The target is a DUF2203 domain-containing protein from Myxococcota: MASRYFTLEQAQALLPRVRKLMGQALQLHGHLRTAIARLGDAGHDIDWPLLRGEQELDEFDDEPAAQALAKARMIYLALREVVALIEGLGVEVKGVMEGLVDFRSWCDGEQEVVLCYKLGEPEIRFFHGLNDGFAGRRSVKGHEFTTERTSPTDTSQLEPMLTSE

The starting antibody Fv, numbered sequentially along its heavy (H:) and light (L:) chains, with target residues left unprefixed: VH: QVQLVQSGAEVKKPGASVKVSCKASGYTLGLYLINWVRQAPGQGLEWMGEIFLVRGGTYYDEKFQGRVTMTRDTSISTAYMELSRLRSDDTAVYYCARSDLLDDRMLIYWGQGTTVTVSS VL: DIQMTQSPSFLSASVGDRVTITCRASQSISNYLAWYQQKPEKAPKRLIYKASNLDSGVPSRFSGSGSGTEFTLTISSLQPEDFATYYCQQFYKRPYTFGQGTKLEIK

The two are predicted to dock like this:
Amino acid sequence: MASRYFTLEQAQALLPRVRKLMGQALQLHGHLRTAIARLGDAGHDIDWPLLRGEQELDEFDDEPAAQALAKARMIYLALREVVALIEGLGVEVKGVMEGLVDFRSWCDGEQEVVLCYKLGEPEIRFFHGLNDGFAGRRSVKGHEFTTERTSPTDTSQLEPMLTSE
Amino acid sequence: QVQLVQSGAEVKKPGASVKVSCKASGYTLGLYLINWVRQAPGQGLEWMGEIFLVRGGTYYDEKFQGRVTMTRDTSISTAYMELSRLRSDDTAVYYCARSDLLDDRMLIYWGQGTTVTVSS
Amino acid sequence: DIQMTQSPSFLSASVGDRVTITCRASQSISNYLAWYQQKPEKAPKRLIYKASNLDSGVPSRFSGSGSGTEFTLTISSLQPEDFATYYCQQFYKRPYTFGQGTKLEIK
């Protein structure tokens, strides 16, 4: 899927939706962790095939374990749906527990970057280059963020061209 | 952002064991697994196994069963991989990488790698 | 175990070229496939997750496609910094196996 690019203003405008969905994702994450603990108390460590319903419990005559697995699966599917809604906005979820999301952008018309947001921050204030991590975050102040790379021909401001010849 | 910092290079003799550490900075409360991946000189990446940080459950590739032990200490946010009865063909760079039980099991955060050299 | 086979094993191309690398799984893995770039003496860097989703830290010239058993990584206009080895990995079923790698050399 092609990535969506954001201006700073577009990314800021999405924050109310992103905050709400990330808060829901974090709540579901907590519920899933509880459900996984109940499966663990019933003697079953969770894994991918079990959560996806591609594998069942080996000796499935323990009703509490079956009920815990069913609950874990329902929470897992709900959590996946919420994350998919966030990513459907063109935003990348870097970590549900960390509350981290990234918005792709072009800094000053040339540098491909990400605008960084962490749940709890009042607004998007930082960006970093593609090879920089959280420690390399820089303030958005003094920079312009665009949805497209600007070439010299795209940003040229020319006086009306003479049409001779 | 999550960073994984591994212990330093090791030189070992055949028959010895090595224990590599991987410390995660940032949150450790998620449903995360630490995967161990190695790379012999000039070779590709080889998945060794994983450990579920919350409950300590492990899964090892059959190739390493009986020689590898993966553990963690949640109090210091650190995972360990121990490989025993080392052979010269265990010479490799050993990486830790984090995956998530939520649909992001694909390895986004990698440690810097730990070079293990096994020579007589 | 699910076998992952990459082709080609080696690829030489010029700056500006369009490059395609393929990865084939021995059984269906749905879209549970990731692509990694590894530069010499560095840890792998994830490029693509879930077959087609571009990581936010990856230039837009990279794209991924495919599902089931056949997957491709495309670089639309090769840059000098794209010299690296590329790996696919499946996350469908343990053990989570890698392809053998594709070494991309810039002419």
């Amino acid at each position: 899927m092609a990535s969506r690019y954001f201006t700073l203003e577009q990314a800021q405008a999405l924050l109310p939706r992103v905050r709400k969905l990330m808060g829901q994702a974090l709540q579901l994450h907590g519920h899933l962790r509880t459900a996984i603990a109940r499966l663990g108390d019933a003697g079953h460590d969770i894994d991918w095939p079990l959560l996806r319903g591609e594998q069942e419990l080996d000796e499935f005559d323990d009703e509490p374990a079956a009920q815990a697995l069913a609950k874990a699966r329902m929470i897992y599917l709900a959590l996946r749906e919420v994350v998919a809604l966030i990513e459907g906005l063109g935003v990348e979820v870097k970590g549900v527990m960390e509350g981290l999301v990234d918005f792709r952008s072009w800094c000053d018309g040339e540098q491909e970057v990400v605008l960084c947001y962490k749940l709890g921050e009042p607004e998007i204030r930082f960006f970093h280059g593609l090879n920089d991590g959280f420690a390399g975050r820089r303030s958005v102040k003094g920079h312009e963020f665009t949805t497209e790379r600007t070439s010299p021909t795209d940003t040229s401001q020319l006086e009306p061209m003479l049409t001779s010849e | 952002q999550v960073q994984l910092v591994q212990s330093g290079a090791e030189v070992k003799k055949p028959g010895a064991s090595v224990k590599v550490s991987c410390k995660a900075s940032g949150y450790t409360l998620g449903l995360y697994l630490i995967n161990w991946v190695r790379q012999a000189p000039g070779q590709g990446l080889e998945w060794m196994g994983e450990i579920f940080l919350v409950r300590g459950g492990t899964y090892y590739d059959e190739k390493f069963q009986g020689r590898v032990t993966m553990t963690r200490d949640t109090s210091i946010s650190t995972a360990y991989m121990e490989l025993s009865r080392l052979r010269s063909d265990d010479t490799a760079v050993y990486y830790c990488a984090r995956s998530d039980l939520l649909d992001d099991r694909m390895l986004i955060y990698w440690g810097q790698g730990t070079t293990v050299t096994v020579s007589s | 175990d699910i076998q992952m086979t990459q082709s080609p094993s080696f690829l030489s191309a010029s700056v500006g070229d369009r490059v395609t690398i393929t990865c084939r799984a021995s059984q269906s893995i749905s879209n549970y496939l990731a692509w990694y770039q590894q530069k010499p003496e560095k840890a792998p860097k994830r490029l693509i997750y879930k077959a087609s989703n571009l990581d936010s830290g990856v230039p837009s010239r990279f794209s991924g496609s495919g599902s089931g058993t056949e997957f491709t990584l495309t670089i639309s206009s090769l840059q000098p910094e794209d010299f690296a080895t590329y790996y696919c990995q499946q996350f469908y079923k343990r053990p989570y196996t890698f392809g053998q790698g594709t070494k991309l050399e810039i002419k």

All structures and effects here come from a structure prediction model, and none is confirmed by experiment.

What does H:R55F/L:D55E do to the starting design?

Predicted affinity is far lower. In the start, H:R55 in CDR-H2 lies against G40 and hydrogen-bonds to its backbone, while L:D55 in CDR-L2 forms a salt bridge with K94, close to the acidic E92. The variant cannot be placed reliably, so neither swap can be singled out. The start remains the baseline.

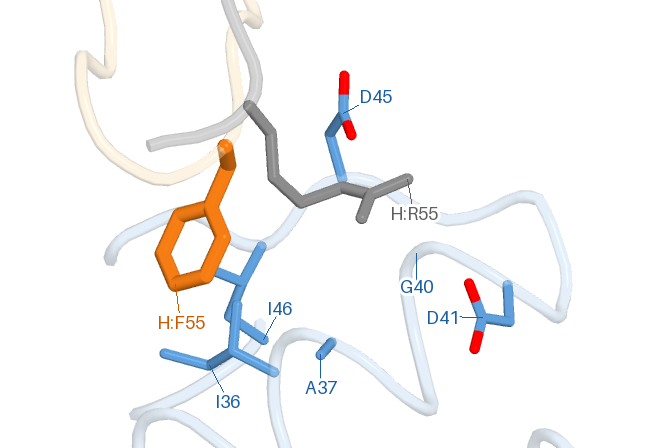
H:R55F near G40, D41 and D45, with the old side chain gray, the new one orange and target residues blue. Here and below, any dashes link polar atoms that lie close in one sampled model; the text goes by what most predictions agree on, which may be fewer bonds.

How does H:L31Y/H:R55H fare?

By the model, it is much less likely to bind. H:L31 in CDR-H1 nestles among the helical residues H29, L32, R33 and I36. Tyrosine may be too large there, and histidine lacks arginine's reach, but no dependable pose emerges to test either idea.

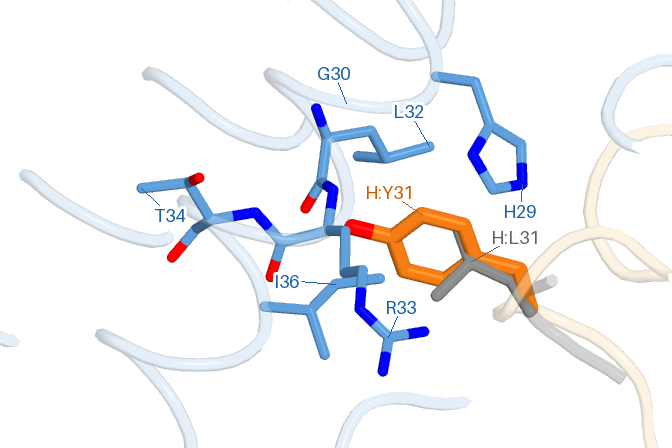
H:L31Y beside H29, L32, R33 and I36.

What about H:R55M/H:R105K?

This step is computed to be strongly unfavorable, with an uncertain pose. H:R105 in CDR-H3 has no consistent target contact at this stage. Suspicion therefore falls on H:R55M, which keeps a long side chain but gives up its charge and hydrogen-bond donors.

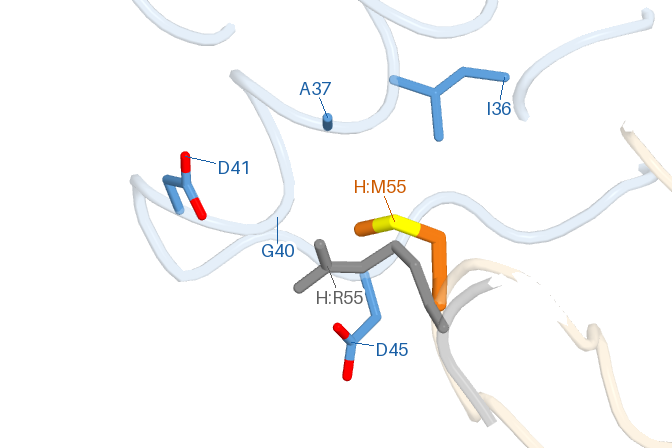
H:R55M with A37, G40, D41 and D45.

What happens with H:V54F/L:S56F?

Predicted affinity is higher, and the pair enters the baseline. In CDR-H2, H:V54 touches only R33, whereas phenylalanine also covers I36 and A37. In CDR-L2, L:S56 trades hydrogen bonds with E92 and D102 for a ring resting on E92. The pose shifts, breaking the salt bridge from H:R98 to E98 and the hydrogen bond from H:R55 to G40. Broader packing plausibly outweighs those losses.

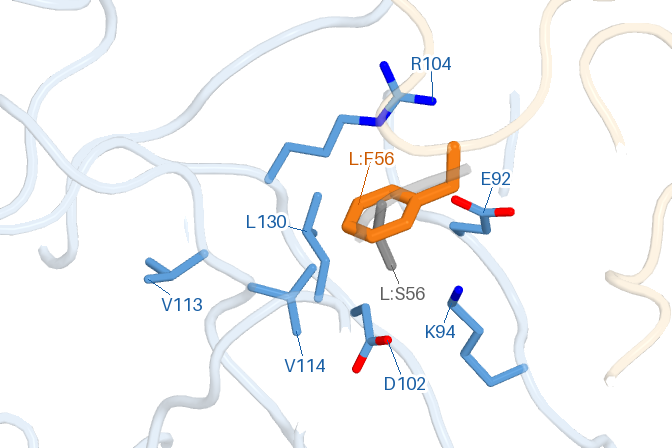
L:S56F near E92, D102 and R104.

Where does H:G57S/H:L101V/L:K93A lead?

It is computed to be favorable, so all three swaps carry forward. H:S57 in CDR-H2 packs against D45, which glycine only grazed, and nearby H:R55 gains a salt bridge to that residue. H:V101 in CDR-H3 retains leucine's contacts with I46 and W48, and L:K93A in CDR-L3 removes only marginal contacts. The gain may lie around D45, though no swap is tested alone.

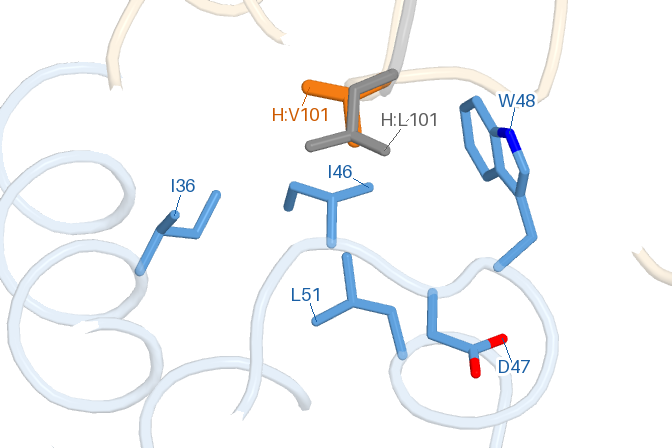
H:L101V beside I46, W48 and L51.

What is the effect of H:L31W/H:Y32F/L:F91W?

The design is far less likely to bind, by the model, which finds no reliable placement. Tryptophan may crowd the helix where H:L31 fits, and phenylalanine lacks the hydroxyl with which H:Y32 can hydrogen-bond to E98. L:F91 in CDR-L3 only brushes R52 beforehand.

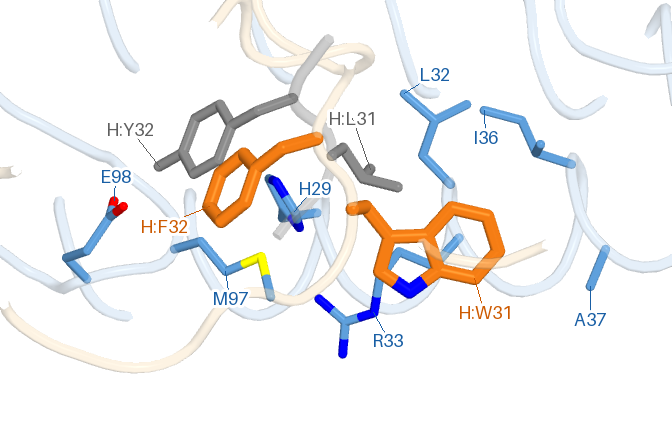
H:L31W/H:Y32F with H29, R33, I36 and E98.

How does H:V101I/H:D103Q/L:F91W compare with the baseline?

Predicted affinity is about the same, and the swaps are not kept. H:I101 adds L51 to the contacts with I46 and W48. H:Q103 removes a negative charge near E87 and leans on V83. Meanwhile H:R55 loses its salt bridge to D45, perhaps cancelling these gains. L:W91 still only skims R52, and its tolerance here suggests that the CDR-H1 swaps drive the previous result.

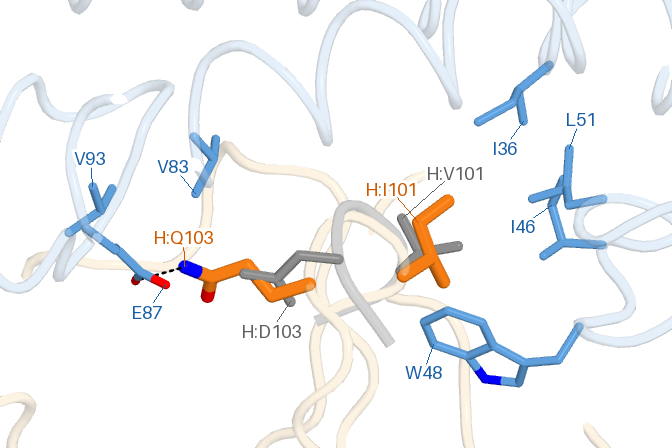
H:V101I/H:D103Q among I46, W48, L51, V83 and E87.

What follows from H:F52M/H:R98W?

The pair is computed to be highly unfavorable. H:F52 in CDR-H2 covers I36 and I46, but methionine meets W48 instead as the pose shifts. H:R98 in CDR-H3 hydrogen-bonds to the K94 backbone, while tryptophan finds no lasting partner. Packing of H:M106 on W48 and H:Y109 on K94 also disappears, suggesting a wider disruption.

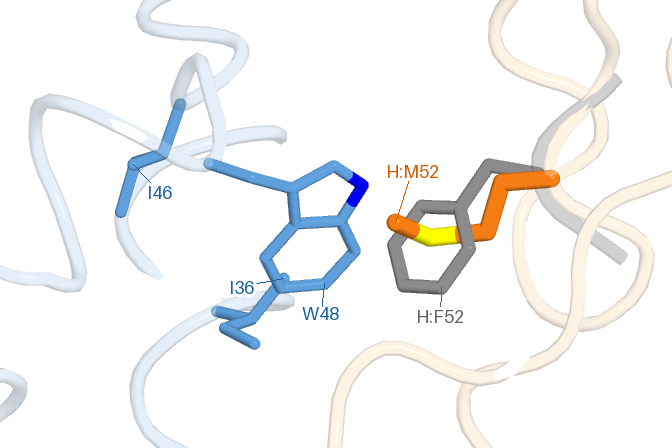
H:F52M near I36, I46 and W48.

And H:D100Q/H:D104V/L:Y92F?

Predicted affinity is lower. In CDR-H3, H:Q100 gains a hydrogen bond to the V93 backbone, but H:V104 forfeits aspartate's hydrogen bond to Y76 and salt bridge with R80. In CDR-L3, L:F92 keeps the backbone bond to R52 but leaves E54. H:M106 and L:Y96 also come off W48, although H:F52 now reaches it. The losses apparently exceed the gains.

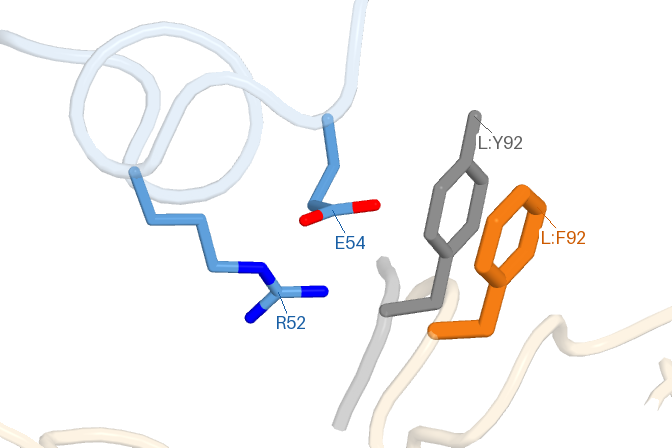
L:Y92F beside R52 and E54.

What does the model make of H:Y32W/H:R55S?

It finds this variant much less likely to bind and gives no trustworthy pose. In the baseline, H:R55 forms salt bridges with D41 and D45, which a short, neutral serine cannot replace. Tryptophan may also disturb the hydrogen bond that H:Y32 makes to E98.

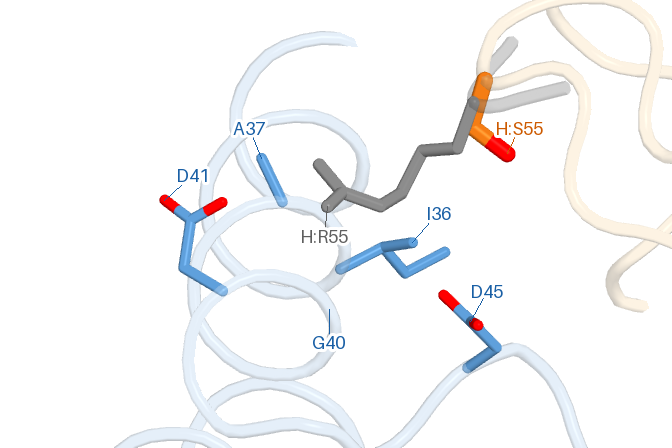
H:R55S near G40, D41 and D45.

How does H:R105K/L:F91T turn out?

Predicted affinity is higher, making this the new baseline. H:K105 preserves the salt bridge that arginine by now makes with E87 and adds a hydrogen bond to the V93 backbone. H:Y109 gains one to E92. L:T91, like phenylalanine, hardly reaches R52. The contacts point toward lysine, though threonine could help indirectly. The result also fits H:R55M being the trouble in the earlier step containing H:R105K.

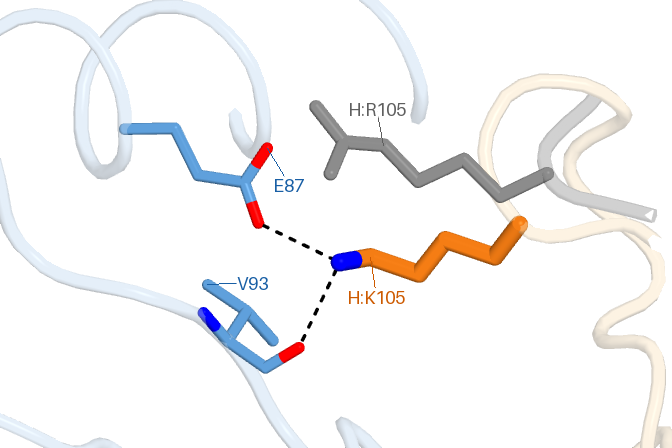
H:R105K with E87 and V93.

What if H:V101L/L:F56S restores two starting residues?

The reversal is computed to be unfavorable. H:L101 contacts I46, W48 and Y76 but loses valine's packing on L32 and backbone bond to W48. L:F56 now spreads over E87, G90, V91 and E92; serine packs only on E92, though it hydrogen-bonds to E92 and R104. Those polar bonds may be a poor substitute for the ring's broad coverage, but either swap could carry the cost.

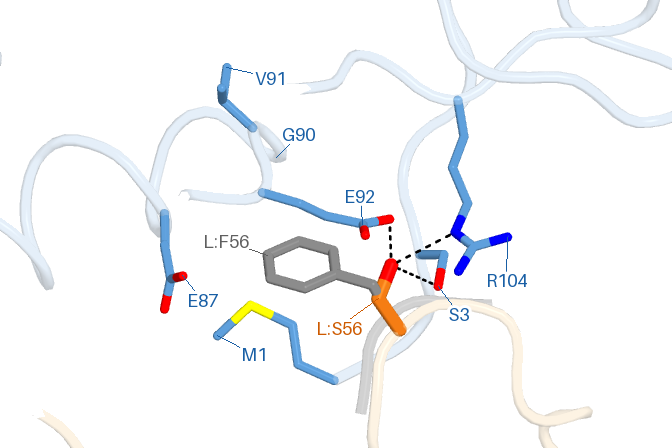
L:F56S against E87, G90, V91, E92 and R104.

What comes of H:F52K/H:D103F?

Binding is far less likely, by the model, and the pose is unresolved. Lysine brings a charge to where H:F52 meets the nonpolar I36 and I46. H:D103 now rests on W48 and hydrogen-bonds to Y76, and phenylalanine cannot supply that side-chain bond. Either mismatch could be responsible.

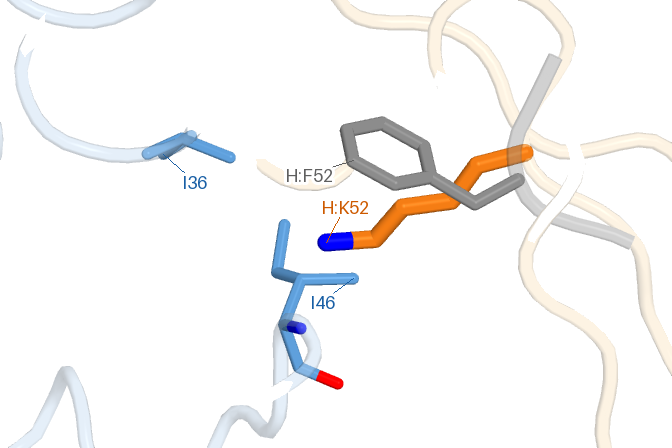
H:F52K beside I36 and I46.

How does the baseline respond to H:Y32E/H:V101L?

Its predicted affinity is much lower. H:E32 puts a negative charge beside E98, replacing tyrosine's hydrogen bond and packing with probable repulsion. H:L101 touches W48 but loses L32 and I46. Since H:V101L also appears in a milder loss, the glutamate likely contributes substantially.

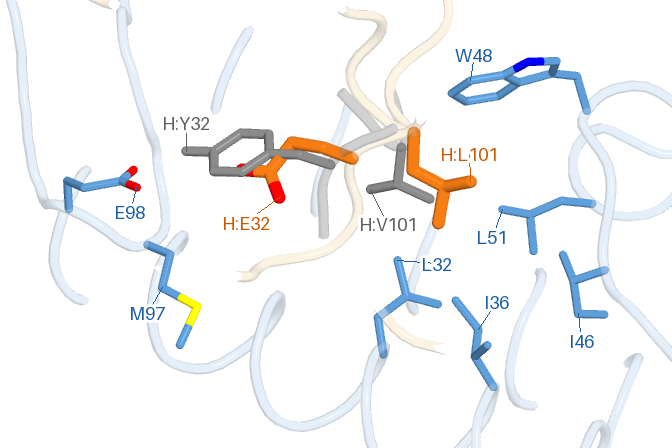
H:Y32E/H:V101L with L32, I46, W48 and E98.

What does H:R55N/H:K105L change?

This step is computed to be very unfavorable. H:R55 gives up its salt bridge to D41 and its packing on A37 and G40, while H:K105 gives up E87 and V93. Neither neutral replacement holds a steady contact, and the antibody adopts a different pose, suggesting that these positive charges help orient it.

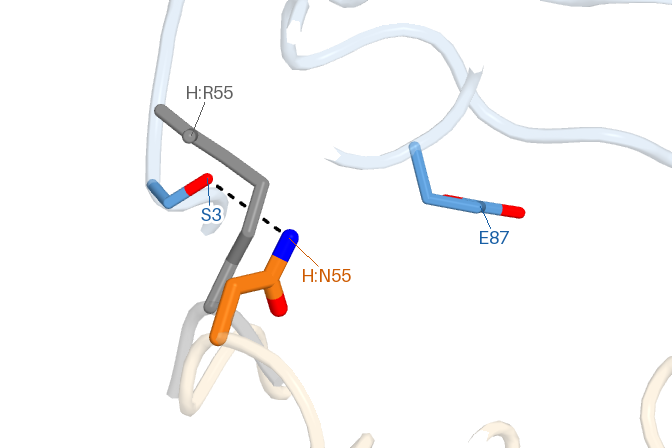
H:R55N, with the old binder laid onto the new pose and S3 and E87 drawn.

What about H:V101Q/L:Y92K?

The model rates it less likely to bind. The polar H:Q101 leaves valine's hydrophobic partners, L32 and I46, for V96. L:K92 loses the backbone bond to R52 and makes only glancing contact. Hydrogen bonds from H:K105 to V93 and H:Y109 to E92 vanish too, so the cost may be spread over both CDR3 loops.

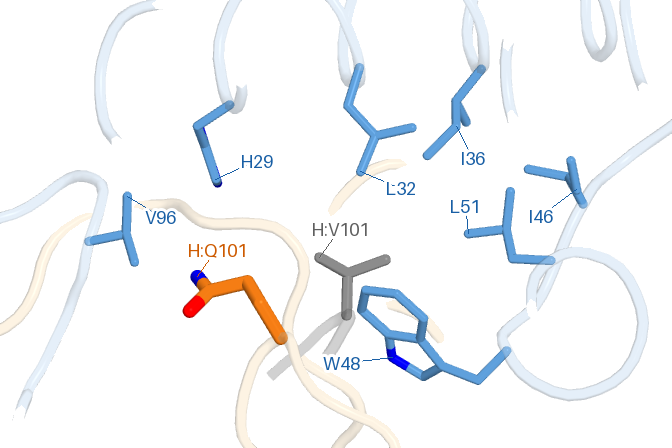
H:V101Q among L32, I46, W48 and V96.

Where does H:K105V/H:Y109N leave the design?

Predicted affinity is far lower. Valine cannot reproduce lysine's bonds to E87 and V93, and asparagine loses tyrosine's hydrogen bond to E92 and packing on K94. Both seem too short to engage the target. New contacts elsewhere, including a salt bridge from H:D104 to R80, evidently do not compensate.

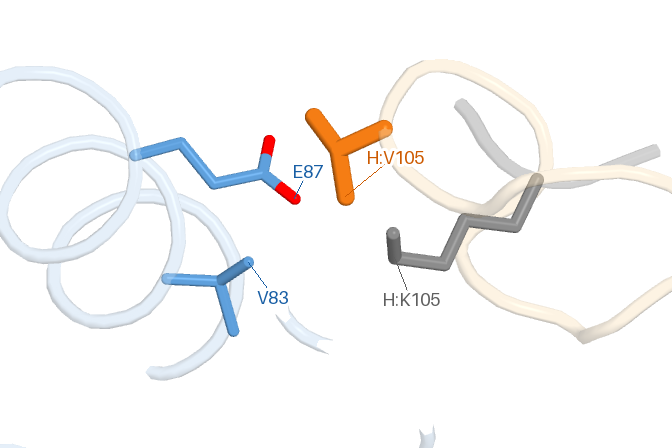
H:K105V, with the old binder laid onto the new pose and V83 and E87 drawn.

Which design comes out best?

It carries H:V54F/H:G57S/H:L101V/H:R105K and L:S56F/L:F91T/L:K93A. Its predicted affinity is far higher than the start's, and its interface is modelled with confidence.

Its sequence is: VH: QVQLVQSGAEVKKPGASVKVSCKASGYTLGLYLINWVRQAPGQGLEWMGEIFLFRGSTYYDEKFQGRVTMTRDTSISTAYMELSRLRSDDTAVYYCARSDVLDDKMLIYWGQGTTVTVSS VL: DIQMTQSPSFLSASVGDRVTITCRASQSISNYLAWYQQKPEKAPKRLIYKASNLDFGVPSRFSGSGSGTEFTLTISSLQPEDFATYYCQQTYARPYTFGQGTKLEIK

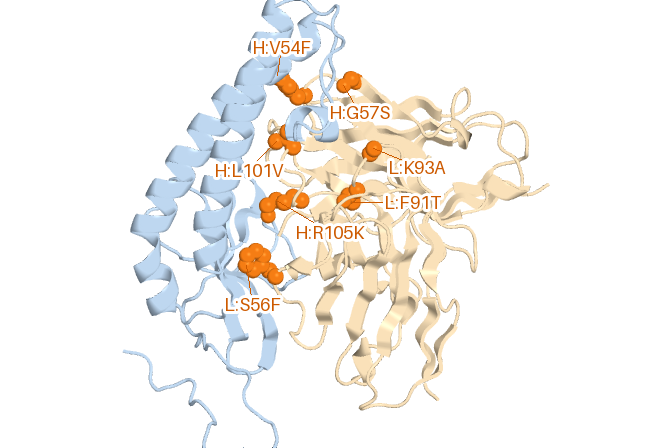
The final complex, with the target pale blue, the binder pale orange and side chains that differ from the start as orange spheres.

What does this target want from a binder?

The predictions favor hydrophobic packing around L32, I36 and I46: leucine at H:31, phenylalanine at H:52 and H:54, and a beta-branched residue at H:101, where valine is retained and isoleucine appears tolerated. H:L102 covers the helix around L79 and V83, H:M106 and L:Y96 meet W48, and an aromatic ring at L:56 suits the surface from E87 to E92.

Around that packing, they favor long, positive side chains facing acidic residues, with arginine at H:55 for D41 and lysine at H:105 for E87. They also favor hydrogen-bond donors: tyrosines at H:32 and H:109 for E98 and E92, and arginine at H:98 for the K94 backbone.

Because swaps come in groups, each preference is an inference. On that footing, the predictions argue against replacing H:R55, making H:105 neutral, putting large rings at H:31, placing an acid beside E98, or introducing charged or polar side chains at H:52 and H:101.